The target is an HPt domain-containing protein from an Armatimonadota bacterium, and the sequence used may be just one domain of it. Its site lies on helices and combines aromatic and aliphatic side chains with small polar residues and many charged ones.

Target sequence: MTEQINRDQNWLNEARSRYIESGSKKISDLEQAIEEVKSDPENKNQKRRLGRLLHNLIGSGASYGFPEISEIARYMAECIKSKSKNEPRLDEETIKNLQRSLNRLRDLFKKLQAQ

Starting design, an 87-residue minibinder: KKKKKKKKLKKAMKELKKLAKKSKKKLKKKAKKDGDEDAKTLYSMVKFFESAVEYLLDDDDPGDQSEDILDDLEAFVEFLRRWRRSN

Co-folded model of the target and the binder:
């Protein structure tokens, strides 16, 4: 009874810790994806990959109990939405906004990793 | 290789959906009525994994992200299965 409750809480705490510890990889993956969109702007696969990373970050941040991560990721996802049909290219201002948001996210993960 | 990992992802997703169907009502009740913060987290994690895996299954791009999700998903499914038996 008490042992089961402690086991469940330990698993969840370990999962949260692993999530935050993976922050450097998450940031590195996002940075690479932004650079690929910047350097290969007509390739919609690069934009799709960036969107997939952001989608997972939006969901995982809130789910593991870190809503500020999700808020930043959601802003980034809104930045990459295209209003033009079949337009993979992101303009320079959008790229700058993504890079700024990535820095905010990097700082947030560093703060969370320090406790 | 890639095809085998996607097959594992589909298998784990089917198990997650089965467990989620049986567990969501109880998790939601525990989260709301009992104020159980762990139940809130578990409910949110079920929704996250369902969404994330559906996204990956619809797009069979590089497997590096699917590998990360697969390990976490398998661990979560195993935990949820045990949790359900105890609750």
């Amino acid at each position: 009874m008490t042992e089961q409750i402690n086991r469940d809480q330990n698993w969840l705490n370990e999962a949260r810790s692993r999530y935050i510890e993976s922050g450097s990889k998450k940031i590195s993956d996002l940075e690479q994806a932004i650079e690929e969109v910047k350097s290969d702007p007509e390739n919609k696969n690069q934009k799709r990959r960036l969107g997939r990373l952001l989608h997972n970050l939006i969901g995982s941040g809130a789910s593991y109990g870190f809503p500020e991560i999700s808020e930043i990721a959601r802003y980034m996802a809104e930045c990459i939405k295209s209003k033009s049909k079949n337009e993979p290219r992101l303009d320079e201002e959008t790229i700058k906004n993504l890079q700024r948001s990535l820095n905010r996210l990097r700082d947030l993960f560093k703060k969370l990793q320090a406790q | 290789k890639k095809k085998k990992k996607k097959k594992k992802l589909k298998k784990a997703m089917k198990e997650l959906k089965k467990l989620a169907k049986k567990s969501k009502k109880k998790l939601k009740k525990k989260a709301k009525k009992d104020g159980d913060e762990d139940a809130k987290t578990l409910y949110s994690m079920v929704k996250f994994f369902e969404s994330a895996v559906e996204y990956l299954l619809d797009d069979d791009d590089p497997g590096d992200q699917s590998e990360d999700i697969l390990d976490d998903l398998e661990a979560f499914v195993e935990f949820l299965r045990r949790w359900r038996r105890s609750n």

Nothing here is measured in the laboratory: structures and effects on binding all come from a model. Each candidate makes substitutions in the binder and is compared with the working design, the best one so far.

## Candidate 1

What follows from F48L + N87R, in helix 2 and at the C-terminus?

Prediction: The candidate ranks far worse, and no reliable complex emerges. Binder Phe48 lies against target Asn56, Gly59, Ser60 and Tyr64, whereas Asn87 has no consistent partner. Leucine may cover this patch less well than a flat ring, but the substitutions are not tested separately.

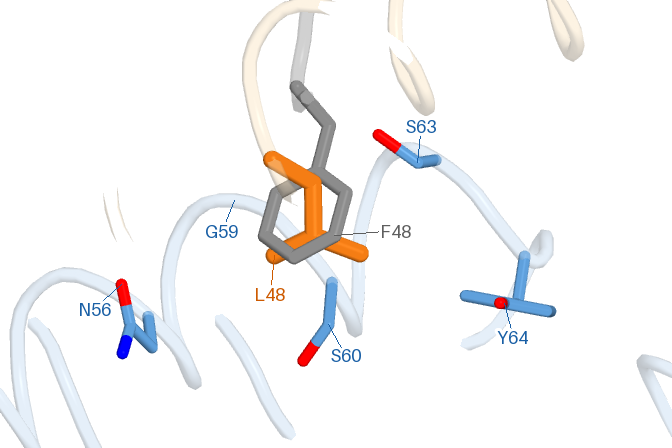
F48L near target Asn56, Gly59, Ser60 and Tyr64, with the old side chain gray, the new one orange and target residues blue. Throughout, dashed lines are the polar contacts of just the one model drawn; a bond that most other predictions lack is treated as absent in the text.

## Candidate 2

How does F76L + S86V, both in helix 3, fare?

Prediction: Modelled affinity decreases sharply, and the binder's placement becomes uncertain. Binder Phe76 originally rests on target Trp11, and Ser86 on target Gln4. Losing an aromatic partner for the tryptophan is a plausible cause, though valine could contribute.

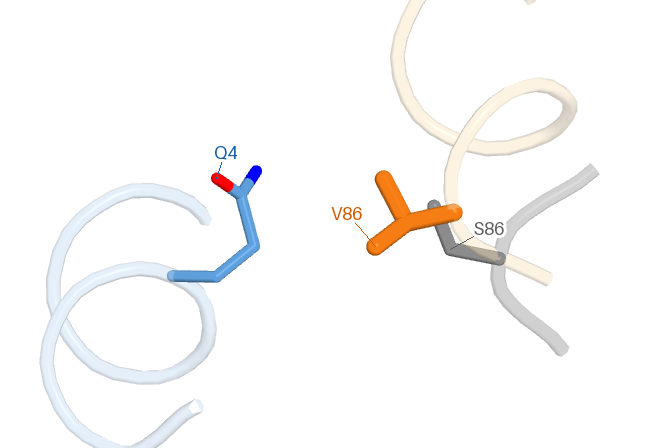
S86V beside target Gln4.

## Candidate 3

What does M45Q + Y55N do in helix 2?

Prediction: It ranks far worse, with no dependable binding arrangement. Binder Met45 contacts target Trp11 and Tyr64, while Tyr55 meets target Arg52 and His55. Both replacements are polar amides, and glutamine may be poorly suited to an aromatic surface.

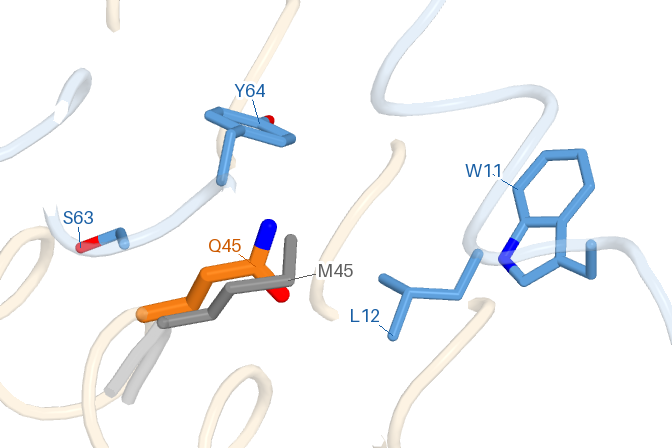
M45Q with target Trp11, Leu12, Ser63 and Tyr64.

## Candidate 4

What is the effect of D68S in helix 3?

Prediction: Computed affinity decreases. Binder Asp68 forms a salt bridge with target Lys25, whereas the short, neutral serine makes no lasting contact. That attraction apparently outweighs any repulsion from nearby target Asp29.

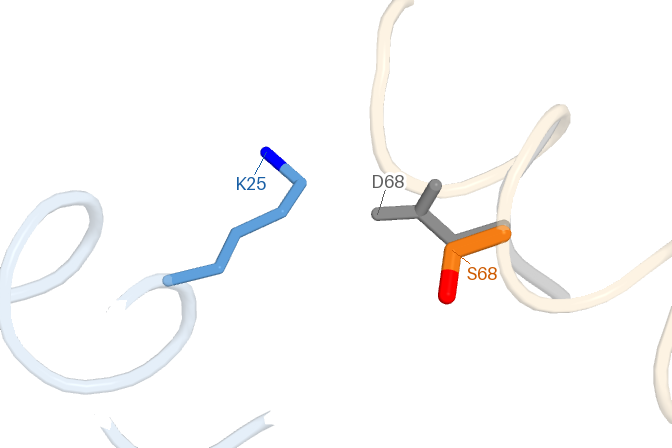
D68S beside target Lys25.

## Candidate 5

How does M45I, in helix 2, compare?

Prediction: This candidate ranks worse. Unlike methionine, binder Ile45 misses target Trp11, touching Ser63 and Tyr64. The backbone hydrogen bond between binder Ser44 and target Ser63 also disappears. In this setting, the shorter, branched side chain seems to fit less well.

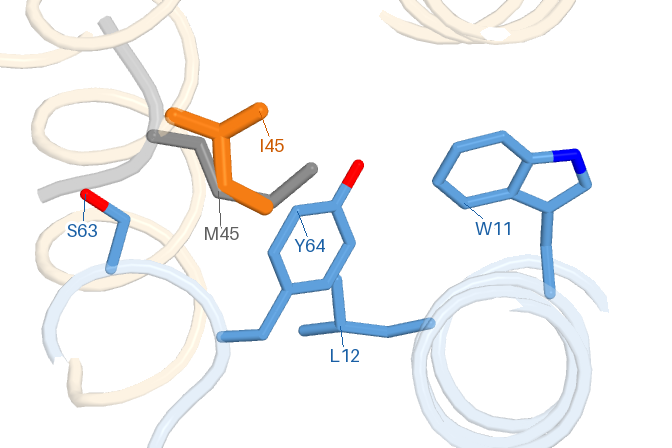
M45I among target Trp11, Leu12, Ser63 and Tyr64.

## Candidate 6

What happens with Y55G + Q65I, in helix 2 and the following loop?

Prediction: Modelled affinity increases, and this becomes the working design. Binder Tyr55 gives up target Arg52 and His55, Gln65 gives up target Leu53, and neither replacement finds a steady partner. Elsewhere, binder Asp38 gains a hydrogen bond to target Gln9, and binder Asp68 no longer sits near target Asp29. The binder may settle more comfortably, but neither substitution can be credited alone.

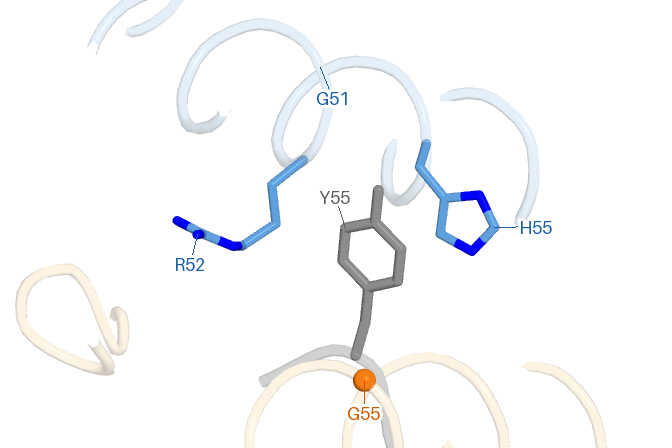
Y55G near target Gly51, Arg52 and His55.

## Candidate 7

What comes of D38N in helix 2?

Prediction: It ranks better and is carried forward. Binder Asp38 hydrogen-bonds to target Gln9 and touches Leu12. Asparagine instead bonds to the backbone of target Ile5 and nestles against Asp8, Gln9 and Leu12. Binder Trp83 also gains a hydrogen bond to target Asp8. A neutral amide can donate hydrogen bonds and probably tolerates this acidic neighbor better.

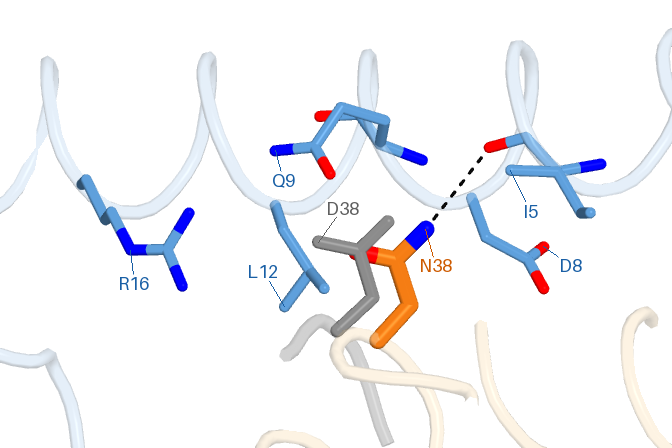
D38N with target Ile5, Asp8, Gln9 and Leu12.

## Candidate 8

How does the design respond to W83T in helix 3?

Prediction: The ranking is essentially unchanged, so the working design keeps Trp83. Threonine loses the hydrogen bond to target Asp8 and only grazes Gln4 and Arg7. Binder Arg84 forms a salt bridge with that same aspartate, which may compensate.

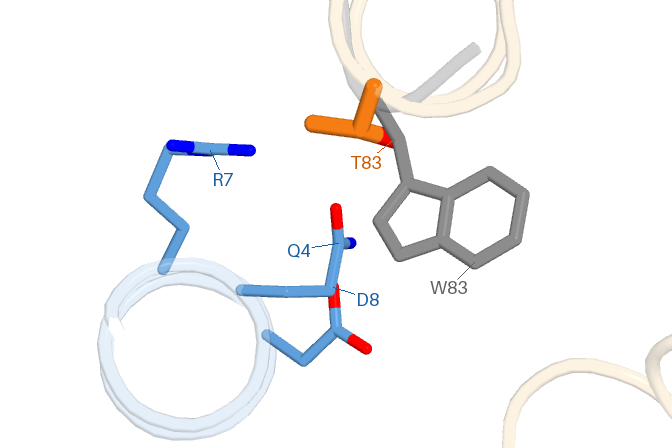
W83T near target Gln4, Arg7 and Asp8.

## Candidate 9

What results from T41I + F49I, both in helix 2?

Prediction: Computed affinity decreases steeply, and the complex cannot be modelled with confidence. Binder Thr41 sits against target Leu12, while Phe49 just brushes target Tyr64. Removing the threonine hydroxyl or disturbing the binder's own packing could be responsible.

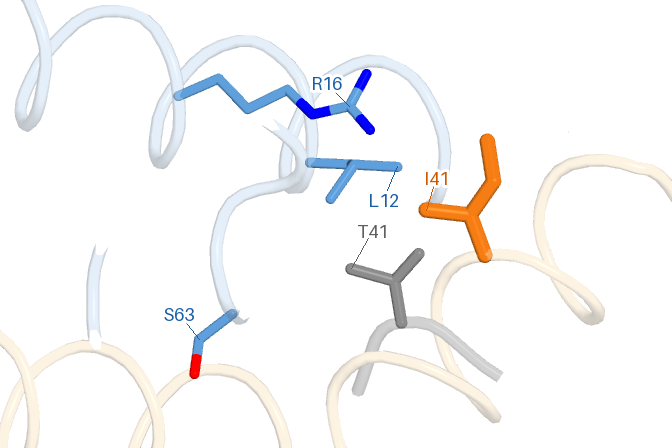
T41I with target Leu12, Arg16 and Ser63.

## Candidate 10

Where does M45I + D59N, in helix 2, rank?

Prediction: It ranks better and becomes the working design. Binder Ile45 trades target Trp11 and Tyr64 for Ser63. Binder Asn59 loses the aspartate's salt bridges to target Arg48 and Arg52, only skimming Arg48. Meanwhile, binder Leu42 reaches target Trp11, and binder Ser66 hydrogen-bonds to target Asp29. These gains may offset the losses. Since M45I alone ranks worse in candidate 5, its effect may depend on the surrounding sequence, or D59N may outweigh it.

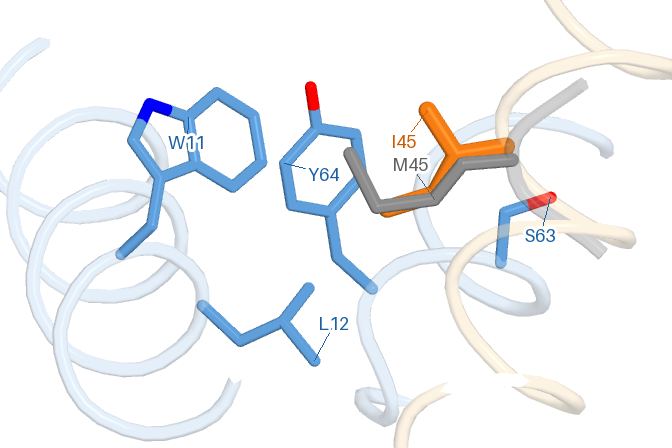
M45I with target Trp11, Leu12, Ser63 and Tyr64.

## Candidate 11

What does F79S change in helix 3?

Prediction: Modelled affinity decreases greatly. Binder Phe79 presses against target Asp8 and Trp11, but serine only grazes Trp11, Ala15 and Arg18. Binder Asn38 and Ser44 also lose their hydrogen bonds to target Ile5 and Ser63. New salt bridges elsewhere seem a poor exchange for the ring.

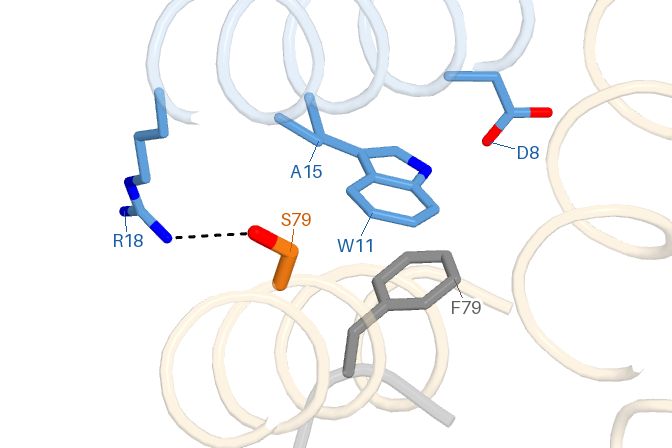
F79S with target Asp8, Trp11, Ala15 and Arg18.

## Candidate 12

How does K30R + T41I, in helices 1 and 2, perform?

Prediction: The pair ranks far worse. Binder Lys30 has no regular partner, while arginine touches target Gln4 and forms a salt bridge with Asp8. Binder Ile41 keeps threonine's contact with target Leu12. However, binder Leu42 leaves target Trp11, and binder Ser44 and Ser66 lose hydrogen bonds, suggesting a disturbed fit.

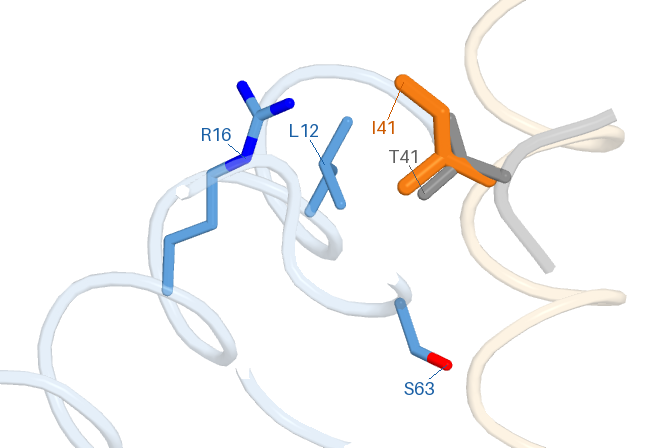
T41I beside target Leu12, Arg16 and Ser63.

## Candidate 13

What is expected of D72W + S86Q in helix 3?

Prediction: Computed affinity decreases markedly. Binder Asp72 and Ser86 hardly meet the target, whereas Trp72 lies against target Ala15, Arg18 and Tyr19, and Gln86 hydrogen-bonds to target Arg7. Binder Ser44 loses a hydrogen bond to target Ser63, but the contacts do not clearly explain so large a drop.

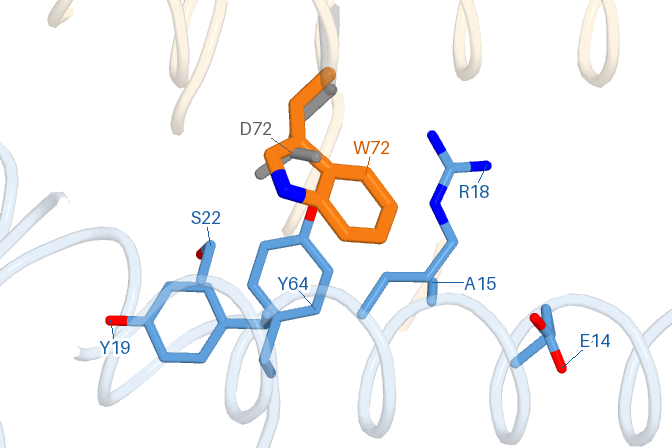
D72W near target Ala15, Arg18 and Tyr19.

## Candidate 14

What follows from S66W, in the loop before helix 3?

Prediction: It ranks worse. Binder Ser66 hydrogen-bonds to target Asp29, while tryptophan finds no stable contact. A hydrogen bond from binder Ser44 to target Ser63 goes too. A small hydroxyl appears more useful here than a bulky ring.

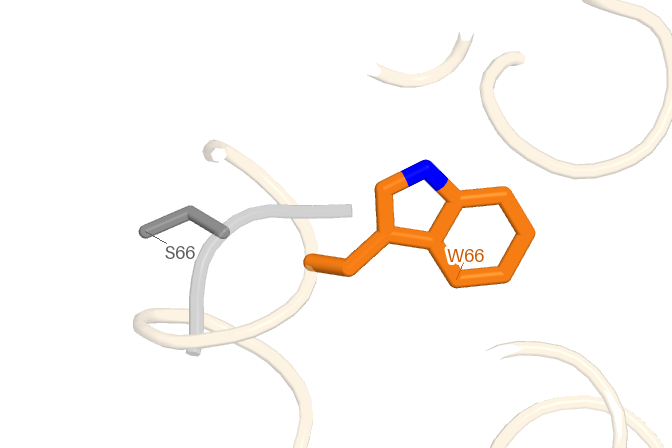
S66W, with the old binder overlaid on the new pose and no target residue near enough to draw.

## Candidate 15

How does F76V, in helix 3, compare?

Prediction: There is a large decrease in modelled affinity. Valine still touches target Trp11, as phenylalanine does, but binder Leu42 loses target Leu12 and binder Ile69 loses target Asn56. The larger ring probably supports the surrounding packing, consistent with candidate 2.

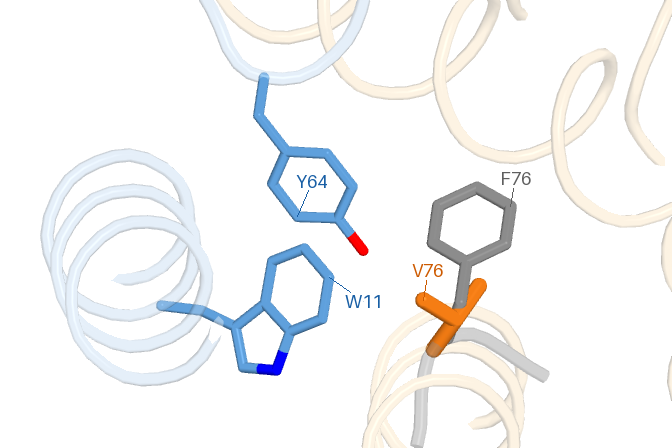
F76V beside target Trp11 and Tyr64.

## Candidate 16

What happens with A52S + A75I, in helices 2 and 3?

Prediction: This candidate ranks far worse. Binder Ser52, like alanine, only brushes target Asn56. Binder Ile75 leans on target Arg18, which alanine scarcely reaches. Binder Leu42 loses target Trp11 and Leu12, so added bulk may displace the binder, although the new hydroxyl could also matter.

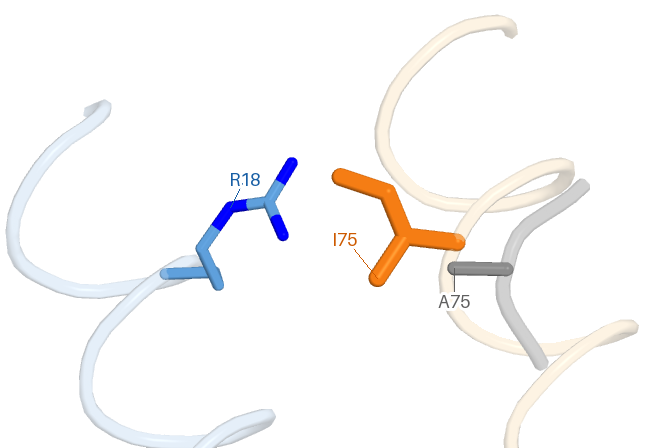
A75I beside target Arg18.

## Candidate 17

What does D64S + F79S do, in the loop and helix 3?

Prediction: Computed affinity decreases sharply. Binder Ser64 gains packing and a backbone hydrogen bond with target Arg52, which aspartate only skims. Binder Ser79 gives up phenylalanine's close contact with target Asp8 and Trp11, and the binder shifts. Candidate 11 suggests that F79S is enough to explain the decline.

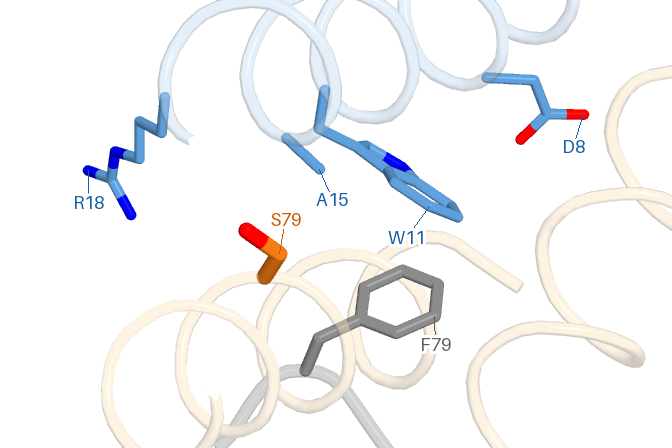
F79S near target Asp8, Trp11, Ala15 and Arg18.

## Candidate 18

How does T41I + D72E, in helices 2 and 3, fare?

Prediction: It ranks far worse. Binder Glu72 replaces aspartate's glancing contacts with a salt bridge to target Lys26, and Ile41 stays on target Leu12. Yet binder Asn38, Ser44 and Ser66 all lose hydrogen bonds. Every candidate containing T41I ranks far worse, which casts suspicion on it without isolating it.

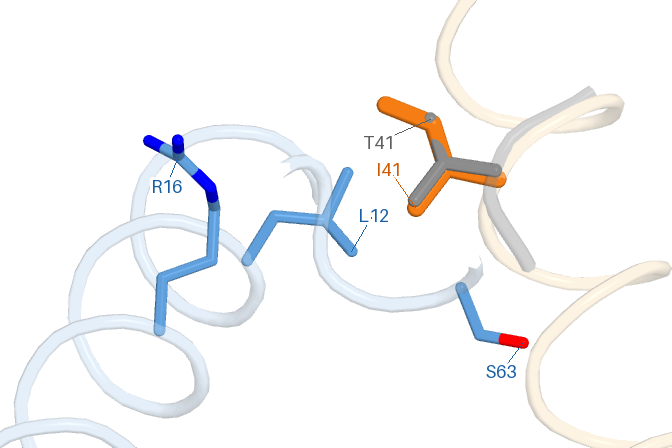
T41I near target Leu12, Arg16 and Ser63.

## Candidate 19

What is the effect of F79G in helix 3?

Prediction: Modelled affinity decreases substantially. Glycine loses phenylalanine's contact with target Asp8 and scarcely meets Trp11, while binder Asn38 loses its bond to target Ile5. As with serine, the missing ring is the likely cause, and glycine may also weaken the helix.

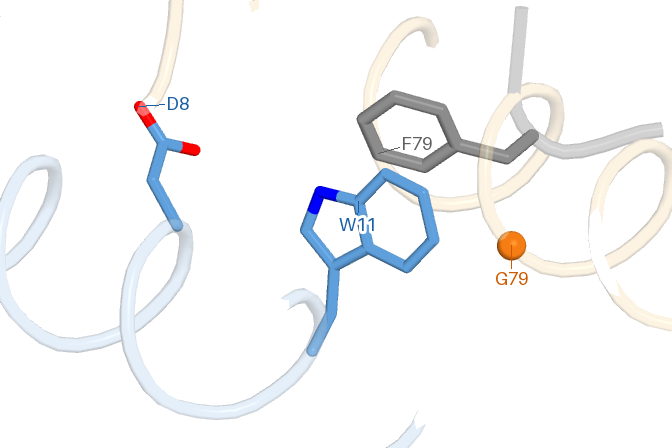
F79G beside target Asp8 and Trp11.

## What the target wants

The best design overall is candidate 10, carrying D38N + M45I + Y55G + D59N + Q65I. It ranks far better than the starting design, and its interface is predicted with confidence.

Final sequence: KKKKKKKKLKKAMKELKKLAKKSKKKLKKKAKKDGDENAKTLYSIVKFFESAVEGLLDNDDPGDISEDILDDLEAFVEFLRRWRRSN

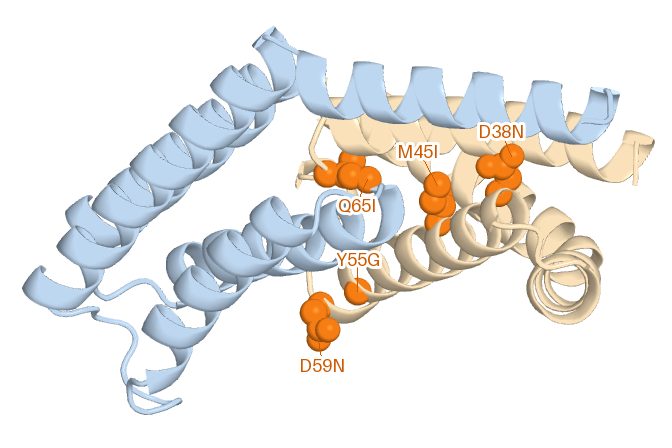
The whole final complex, with the target pale blue, the binder pale orange and side chains that differ from the start as orange spheres.

The predictions favor large hydrophobic side chains around target Trp11. Binder Phe76 and Phe79 have the clearest support, since shrinking either alone ranks far worse, and Leu42 joins them. Binder Phe48 covers target Asn56, Gly59 and Ser60 and looks worth keeping, though it is changed only in a pair. At position 45, methionine or isoleucine can serve, depending on context.

Around this core, the predictions favor compact polar groups on the binder: neutral Asn38 near target Ile5 and Asp8, Ser66 facing target Asp29, and acidic Asp68 beside target Lys25 and Lys26. Hydrogen bonding between binder Ser44 and target Ser63 weakens or vanishes in many lower-ranked candidates. Binder Trp83 is replaceable, and the best design does without Tyr55 and Asp59.

The predictions argue against small residues at binder positions 76 and 79, tryptophan at 66, removing the charge at 68 and, less certainly, isoleucine at 41. New salt bridges or extra packing at the edges are not expected to help when they come at the expense of the core and its neighboring hydrogen bonds.